Mutating a minibinder against an AlpA family transcriptional regulator

The target was an AlpA family transcriptional regulator from Nitrosomonadales: MQSNLLQSVPAHGQQHQVIDYLITRKTVEKLSGLSRATIYRLIKAGKFPRPLSIGSGAVRWRQSDVVAWQQSLSATV

The starting design was an 88-residue minibinder: SLLKLLKRRPTEAEARELLVEFVIEALERGETNVDNVIDNFEDWVKENAAGGGYTEDELDKLFFTDENIDMAIEVGEKTWARVKAARQ

Folding the sequences together gives this model.
């Protein structure tokens, strides 16, 4: 019996989509260790998350997408 | 100068031409890494845009669209191949 599963209270985050940080290309470069050109090459190859358009030609990345990319990397031997 | 160009708010095509010319000239001068040259171009643009009222988003939209980066890489790789062949 686990009494902490409150059926009447979905967490606020559960009631709406989890809010993620939208980060700039410069922050992506810092978090990923990749240069601008490398990020572009990987996006074209389907190996890096695509940015989101936020209007007027500006783009951002979801931080969680970049983190998921980091977690998908395999150590090389 | 780049400052005069930035003051008149160039089109994306004009910005692409500037990026491509910068890449070609840098490789002809002796640079060997296309990705580094593109990074150096970004630094150069940001330095000259300082105090000119540009945001980073505006510079990205103007200079660093997918089309512009794709062209800069393609031209850069072709230029490097040509320069390397000429030097033997």
């Amino acid at each position: 019996m686990q009494s902490n599963l409150l059926q009447s209270v979905p967490a606020h985050g559960q009631q709406h989509q989890v809010i993620d940080y939208l980060i700039t290309r410069k922050t992506v470069e810092k978090l990923s260790g990749l240069s601008r050109a490398t990020i572009y090459r990987l996006i074209k190859a389907g190996k890096f998350p695509r940015p989101l358009s936020i209007g007027s030609g500006a783009v951002r990345w979801r931080q969680s997408d970049v983190v998921a990319w980091q977690q998908s990397l395999s150590a090389t031997v | 100068s780049l400052l005069k160009l930035l003051k008149r708010r160039p089109t994306e095509a004009e910005a692409r031409e500037l990026l491509v010319e910068f890449v070609i000239e840098a490789l002809e001068r002796g640079e060997t890494n296309v990705d580094n040259v593109i990074d150096n171009f970004e630094d150069w643009v940001k330095e000259n845009a300082a105090g000119g009222g540009y945001t980073e988003d505006e510079l990205d939209k103007l200079f660093f669209t997918d089309e512009n980066i794709d062209m800069a890489i393609e031209v850069g790789e072709k230029t490097w191949a040509r320069v390397k062949a000429a030097r033997q």

The site comprised target residues R25, K26, R36, A37, T38, Y40, R41, I43 and K44 in helices, A58, V59 and R60 in strands, and S35, R50, S56 and G57 in loops. Every structure and outcome here came from calculation, with nothing measured at the bench. All mutations were made in the binder, and each variant was compared with the working design, the best up to that point.

The first round made D66->E in helix 4. The starting design could not be placed reliably on the target, so D66 had no assignable partners. Predicted affinity increased, and this became the working design. E66 lay against target Y40 and formed a salt bridge with target R50, which the extra methylene probably helped it reach.

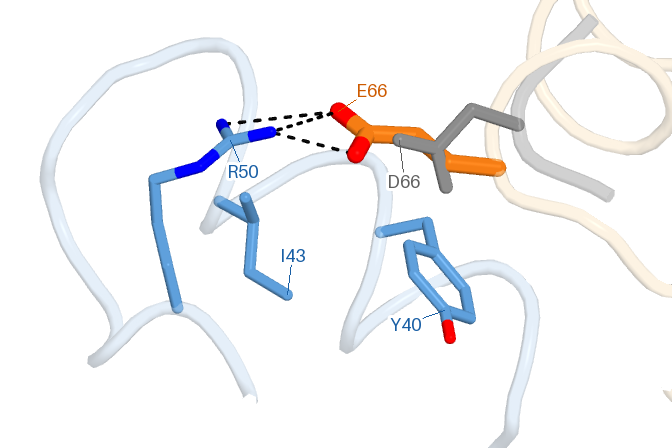
Binder D66->E, with the old side chain in gray, the new one in orange, and target Y40, I43 and R50 in blue. In every panel, a dashed line is a polar contact in that particular model; the text goes by what most predictions agree on, which may be fewer bonds.

Round two made E42->M in helix 2, where the glutamate formed salt bridges with target R25, K26 and R36 while sitting near the like charge of target E29. Predicted binding was reduced. The binder's placement became uncertain, leaving no contacts to interpret.

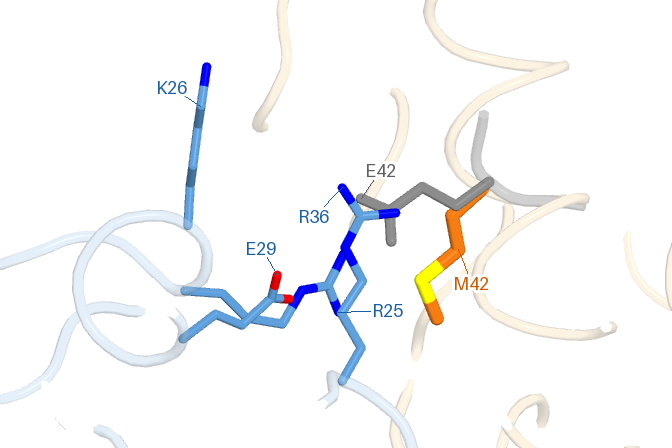
Binder E42->M beside target R25, K26, E29 and R36.

Round three, E42->W, put an aromatic ring in place of the same three salt bridges. The calculation disfavored it. Again there was no dependable pose; a large, mostly nonpolar side chain may be a poor match for such a charged patch.

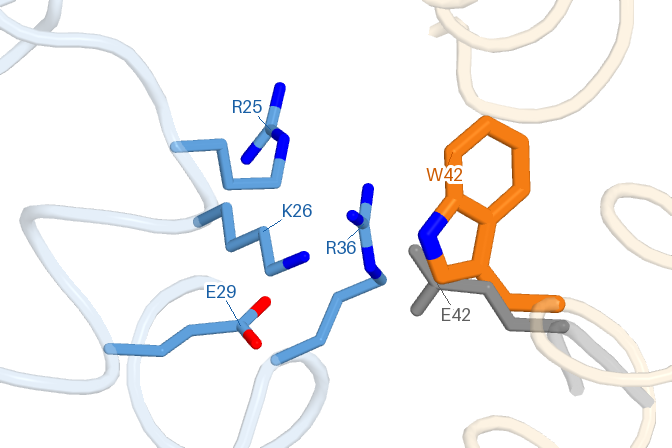
Binder E42->W beside target R25, K26, E29 and R36.

In round four, I38->W replaced a helix 2 residue that only grazed target A37. Predicted affinity decreased sharply, and the binder had no well-defined position. So light a contact hardly explains the loss, though the indole may have been too large to fit.

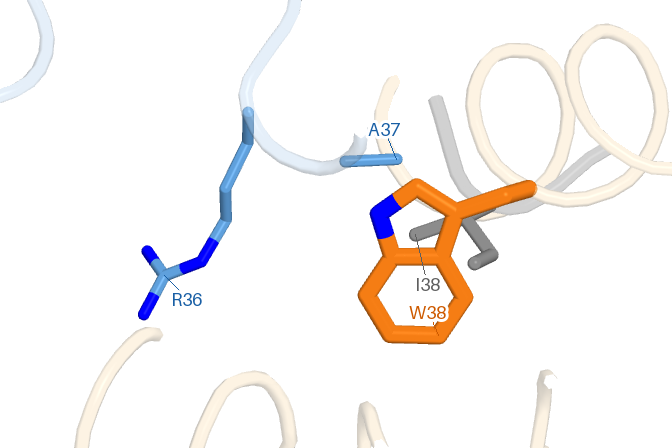
Binder I38->W near target R36 and A37.

Round five made E42->S, once more removing the partner of target R25, K26 and R36. This was predicted to be tolerated, with no clear gain, so E42 stayed. S42 hydrogen-bonded to target R36, and binder D39 gained hydrogen bonds to target S35 and the R36 backbone, while binder I73 lost its packing against target A37. Taken with methionine and tryptophan, serine suggested that polarity mattered more here than charge.

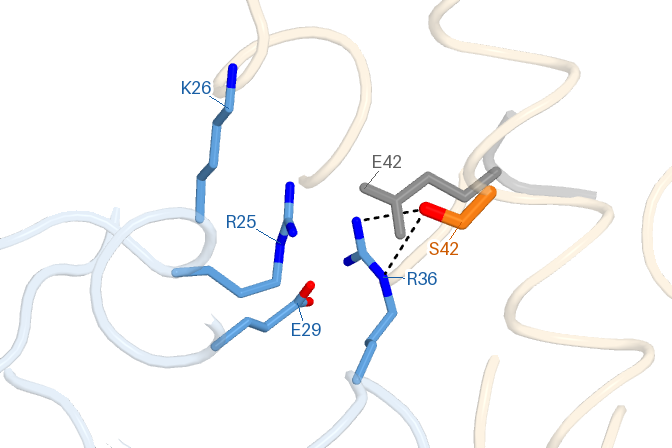
Binder E42->S with target R25, K26, E29 and R36.

Round six made I73->D in helix 4, where the isoleucine rested against target A37 and R41. The modelled interaction got weaker, even though D73 formed a salt bridge with target R41 and binder D70 gained one with target K44. Among other shifts, binder E42 lost its bridge to target R25. The new ion pairs apparently did not repay the lost nonpolar packing.

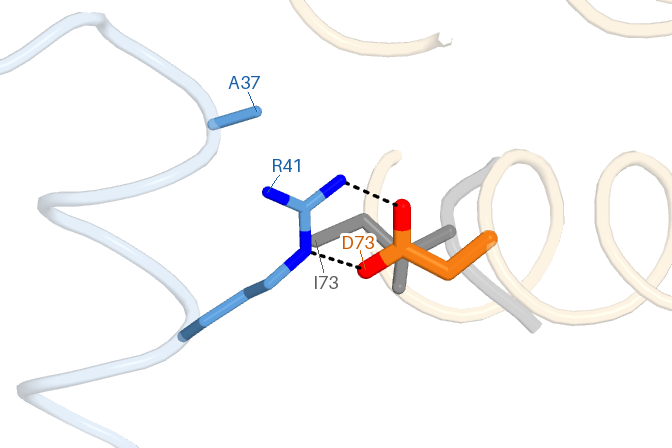
Binder I73->D facing target A37 and R41.

In round seven, D60->W replaced a helix 3 aspartate paired with target R25 and R36. It was predicted to be severely damaging, and no reliable complex emerged. A compact carboxylate suits two neighboring arginines, and tryptophan probably both removed that attraction and crowded them.

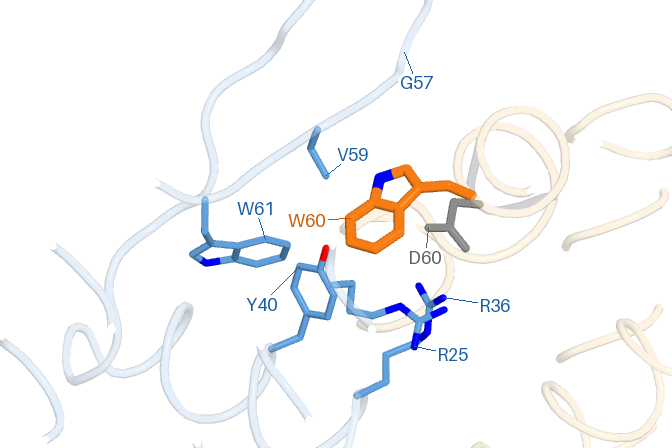
Binder D60->W laid onto the earlier design's pose, among target R25, R36, Y40, G57, V59 and W61.

Round eight made F64->E in a binder loop. The phenylalanine leaned on target R36 and also hydrogen-bonded to it through the backbone. Predicted binding was greatly reduced, with the pose left unresolved. Charge complementarity seemed no substitute for the ring, which may have covered the arginine or supported the binder's own fold.

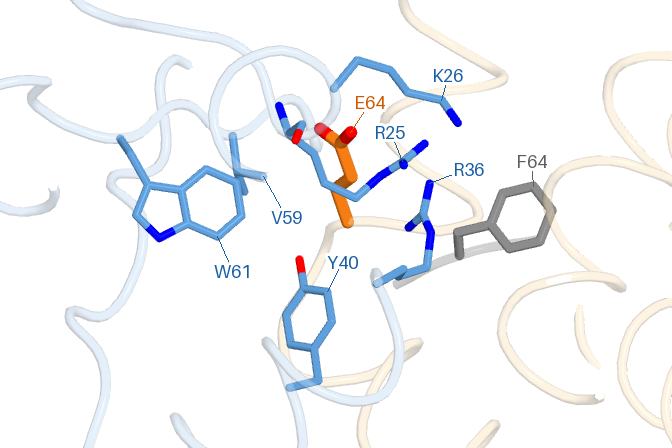
Binder F64->E superimposed on the earlier design's pose, with target R25, K26, R36, Y40, V59 and W61.

Round nine, I73->E, returned to the isoleucine lying against target A37 and R41. The calculation strongly disfavored it and gave no trustworthy arrangement of the chains. As with aspartate, the likely cost was putting a charge where nonpolar surface had fitted.

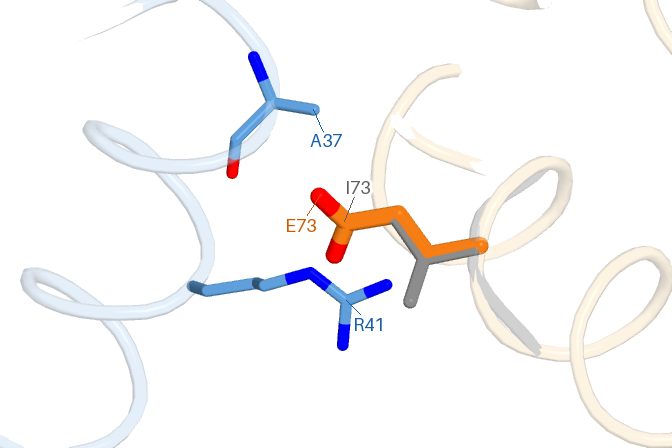
Binder I73->E overlaid on the earlier design's pose, beside target A37 and R41.

Round ten combined D35->N in helix 2 with E56->Q in helix 3. D35 touched target A37, hydrogen-bonded to target T38 and paired with target R41; E56 just brushed target K26. Predicted affinity decreased. N35 kept only the A37 contact, while Q56 settled against K26. Losing the polar contacts of D35 was a plausible cause, but neither mutation was tested alone.

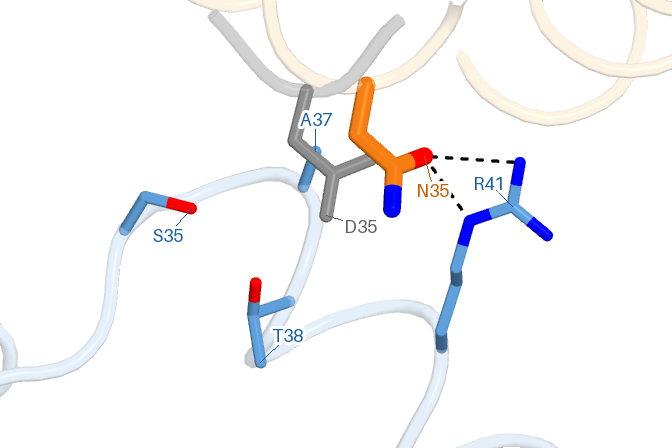
Binder D35->N with target S35, A37, T38 and R41.

Round eleven made K46->W in helix 2, where the lysine sat near the positive charges of target R25 and K26. Predicted binding was essentially unchanged, and the working design kept K46. W46 scarcely reached target K26, against which binder E56 now packed. Any relief of repulsion appeared to count for little.

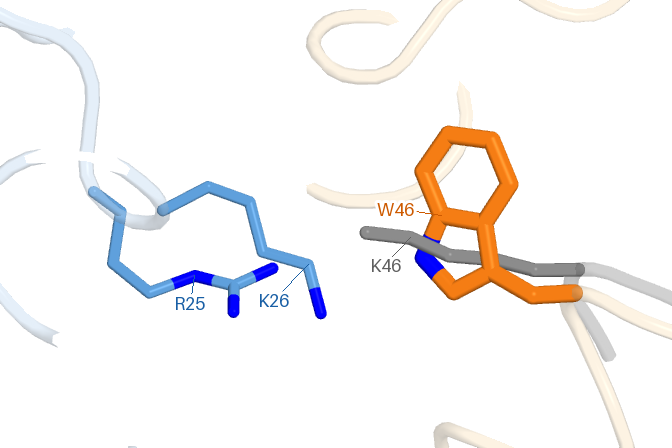
Binder K46->W near target R25 and K26.

In round twelve, I73->G removed the side chain that met target A37 and R41. The modelled interaction weakened, and the binder's position was no longer clear. All three substitutions here pointed to a need for nonpolar bulk, although glycine may also have loosened the helix.

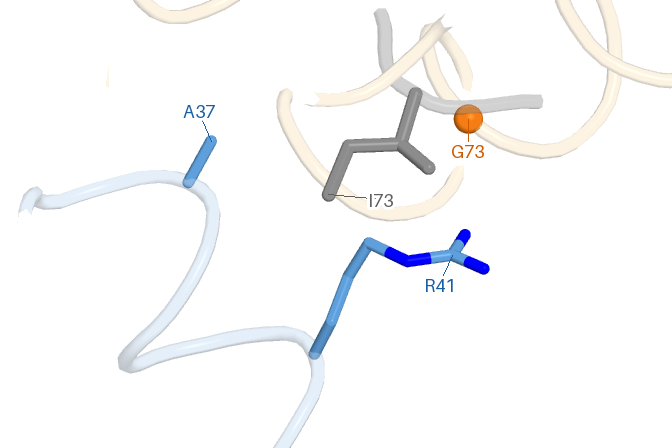
Binder I73->G opposite target A37 and R41.

Round thirteen made D70->F in helix 4, where the aspartate had only glancing contact with target Y40 and K44. The mutation was predicted to be advantageous and joined E66 in the working design. F70 packed against both residues, probably because its ring suited the tyrosine and the aliphatic stem of the lysine.

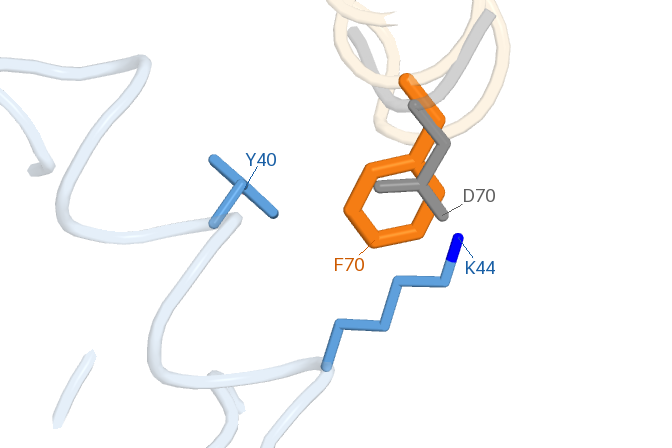
Binder D70->F with target Y40 and K44.

Round fourteen made K61->A in helix 3. The lysine lay along target S56 and G57 and hydrogen-bonded to the S56 backbone. Predicted binding improved, so A61 was carried forward. It retained only the contact with target G57, so the contacts did not explain the gain. Removing a flexible positive side chain near a basic surface may have helped.

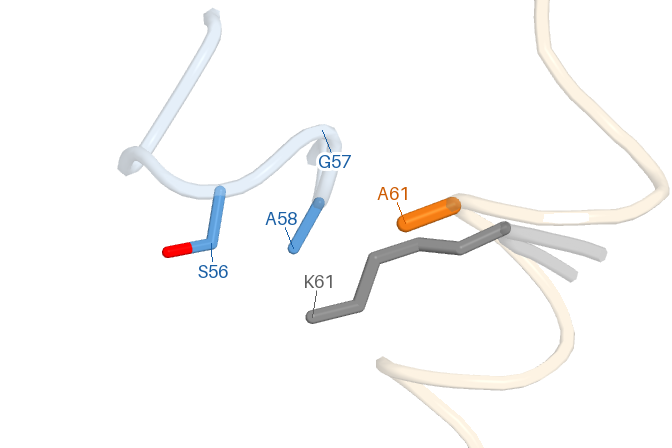
Binder K61->A beside target S56, G57 and A58.

Round fifteen paired G53->E, at a loop position with no persistent target contact, with E77->D in helix 4, where the glutamate formed a salt bridge with target R41. Predicted affinity increased greatly, and both mutations were kept. E53 still had no steady partner, and D77 preserved the bridge. In helix 2, binder D35 and I38 gained packing against target R41 and A37, respectively, and binder D39 took over from D35 in hydrogen-bonding to target S35. Target R25 lost both its bridge to binder E42 and its close approach to binder K46. Helix 2 may have seated better, but neither mutation could be credited alone.

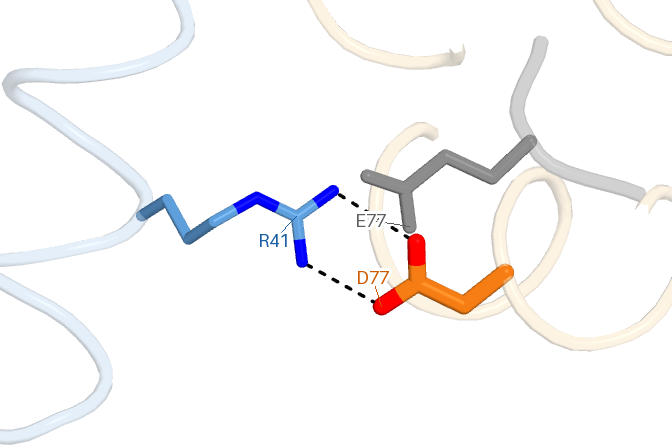
Binder E77->D with target R41.

Round sixteen combined L59->Q, at a helix 3 leucine that skimmed target R36, with D77->E, at the aspartate paired with target R41. The modelled interaction got much weaker. Q59 made no lasting target contact, and E77 kept the salt bridge. Among other changes, binder D60 lost its packing against target R25, as did binder F70 against target I43. The result fitted a preference for the shorter acid, but losing the leucine could equally have disturbed the binder's core.

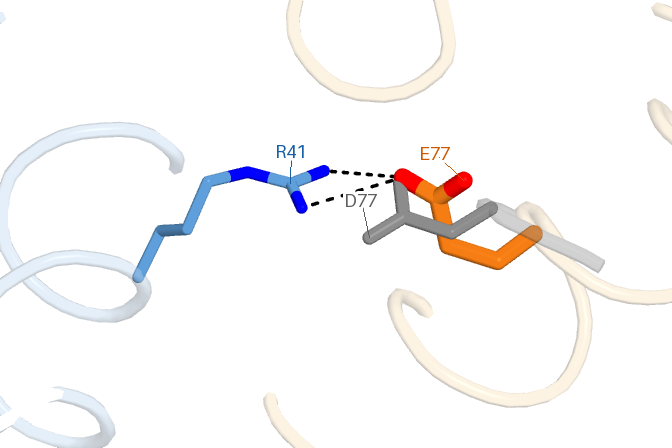
Binder D77->E with target R41.

Round seventeen made F70->E, replacing a ring that by then lay against target Y40, I43 and K44. Predicted binding was reduced, and F70 stayed. E70 made only marginal contact with target K44; binder E66 gained packing against target Y40, while binder D39 lost it against target A37. With both acids ranked below phenylalanine, this patch seemed to reward nonpolar coverage.

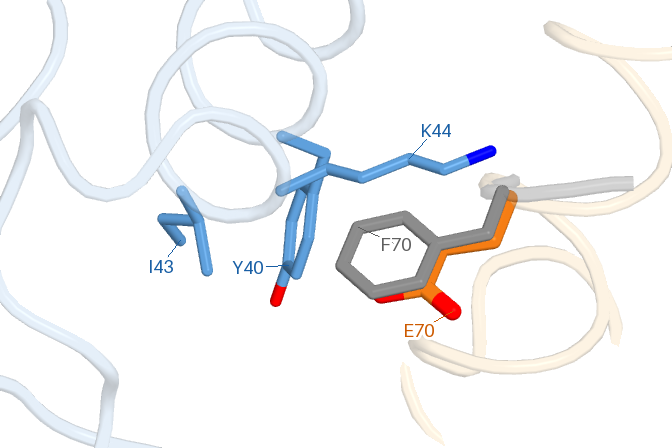
Binder F70->E beside target Y40, I43 and K44.

The best design overall came from round fifteen. It carried G53->E, K61->A, D66->E, D70->F and E77->D, had a confidently modelled interface, and was predicted to bind far better than the start: SLLKLLKRRPTEAEARELLVEFVIEALERGETNVDNVIDNFEDWVKENAAGGEYTEDELDALFFTEENIFMAIEVGDKTWARVKAARQ

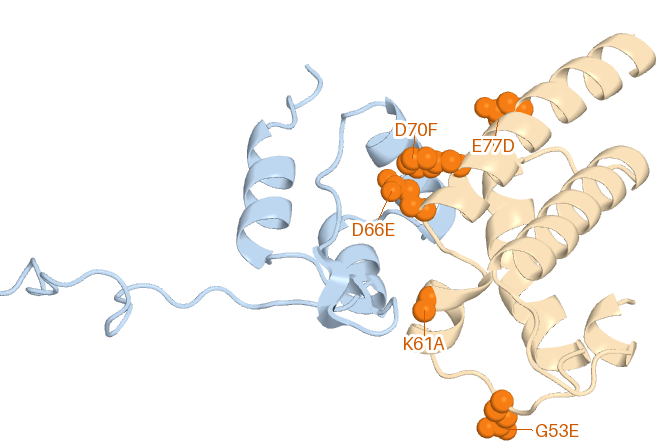
The whole final complex, with the target in pale blue, the binder in pale orange, and side chains that differ from the start as orange spheres.

Against this target, the predictions favored acidic side chains around a nonpolar center. Binder D35 and D77 paired with target R41, D60 with target R25 and R36, E56 with target R25 and K26, D57 with target R60, and E66, preferred over aspartate, with target R50. Binder D39 added hydrogen bonds to target S35 and the A37 backbone. Binder position 42, facing target R36, accepted glutamate or serine. In the center, binder I38, F64, I69, F70 and I73 covered the target helix from R36 to K44, while alanine was preferred to lysine at binder position 61, beside target G57.

The predictions argued against tryptophan at binder positions 38, 42 and 60, methionine at 42, and glycine at 73. They also disfavored acids at 64, 70 and 73: although each faced an arginine or lysine on the target, a nonpolar side chain was favored at all three.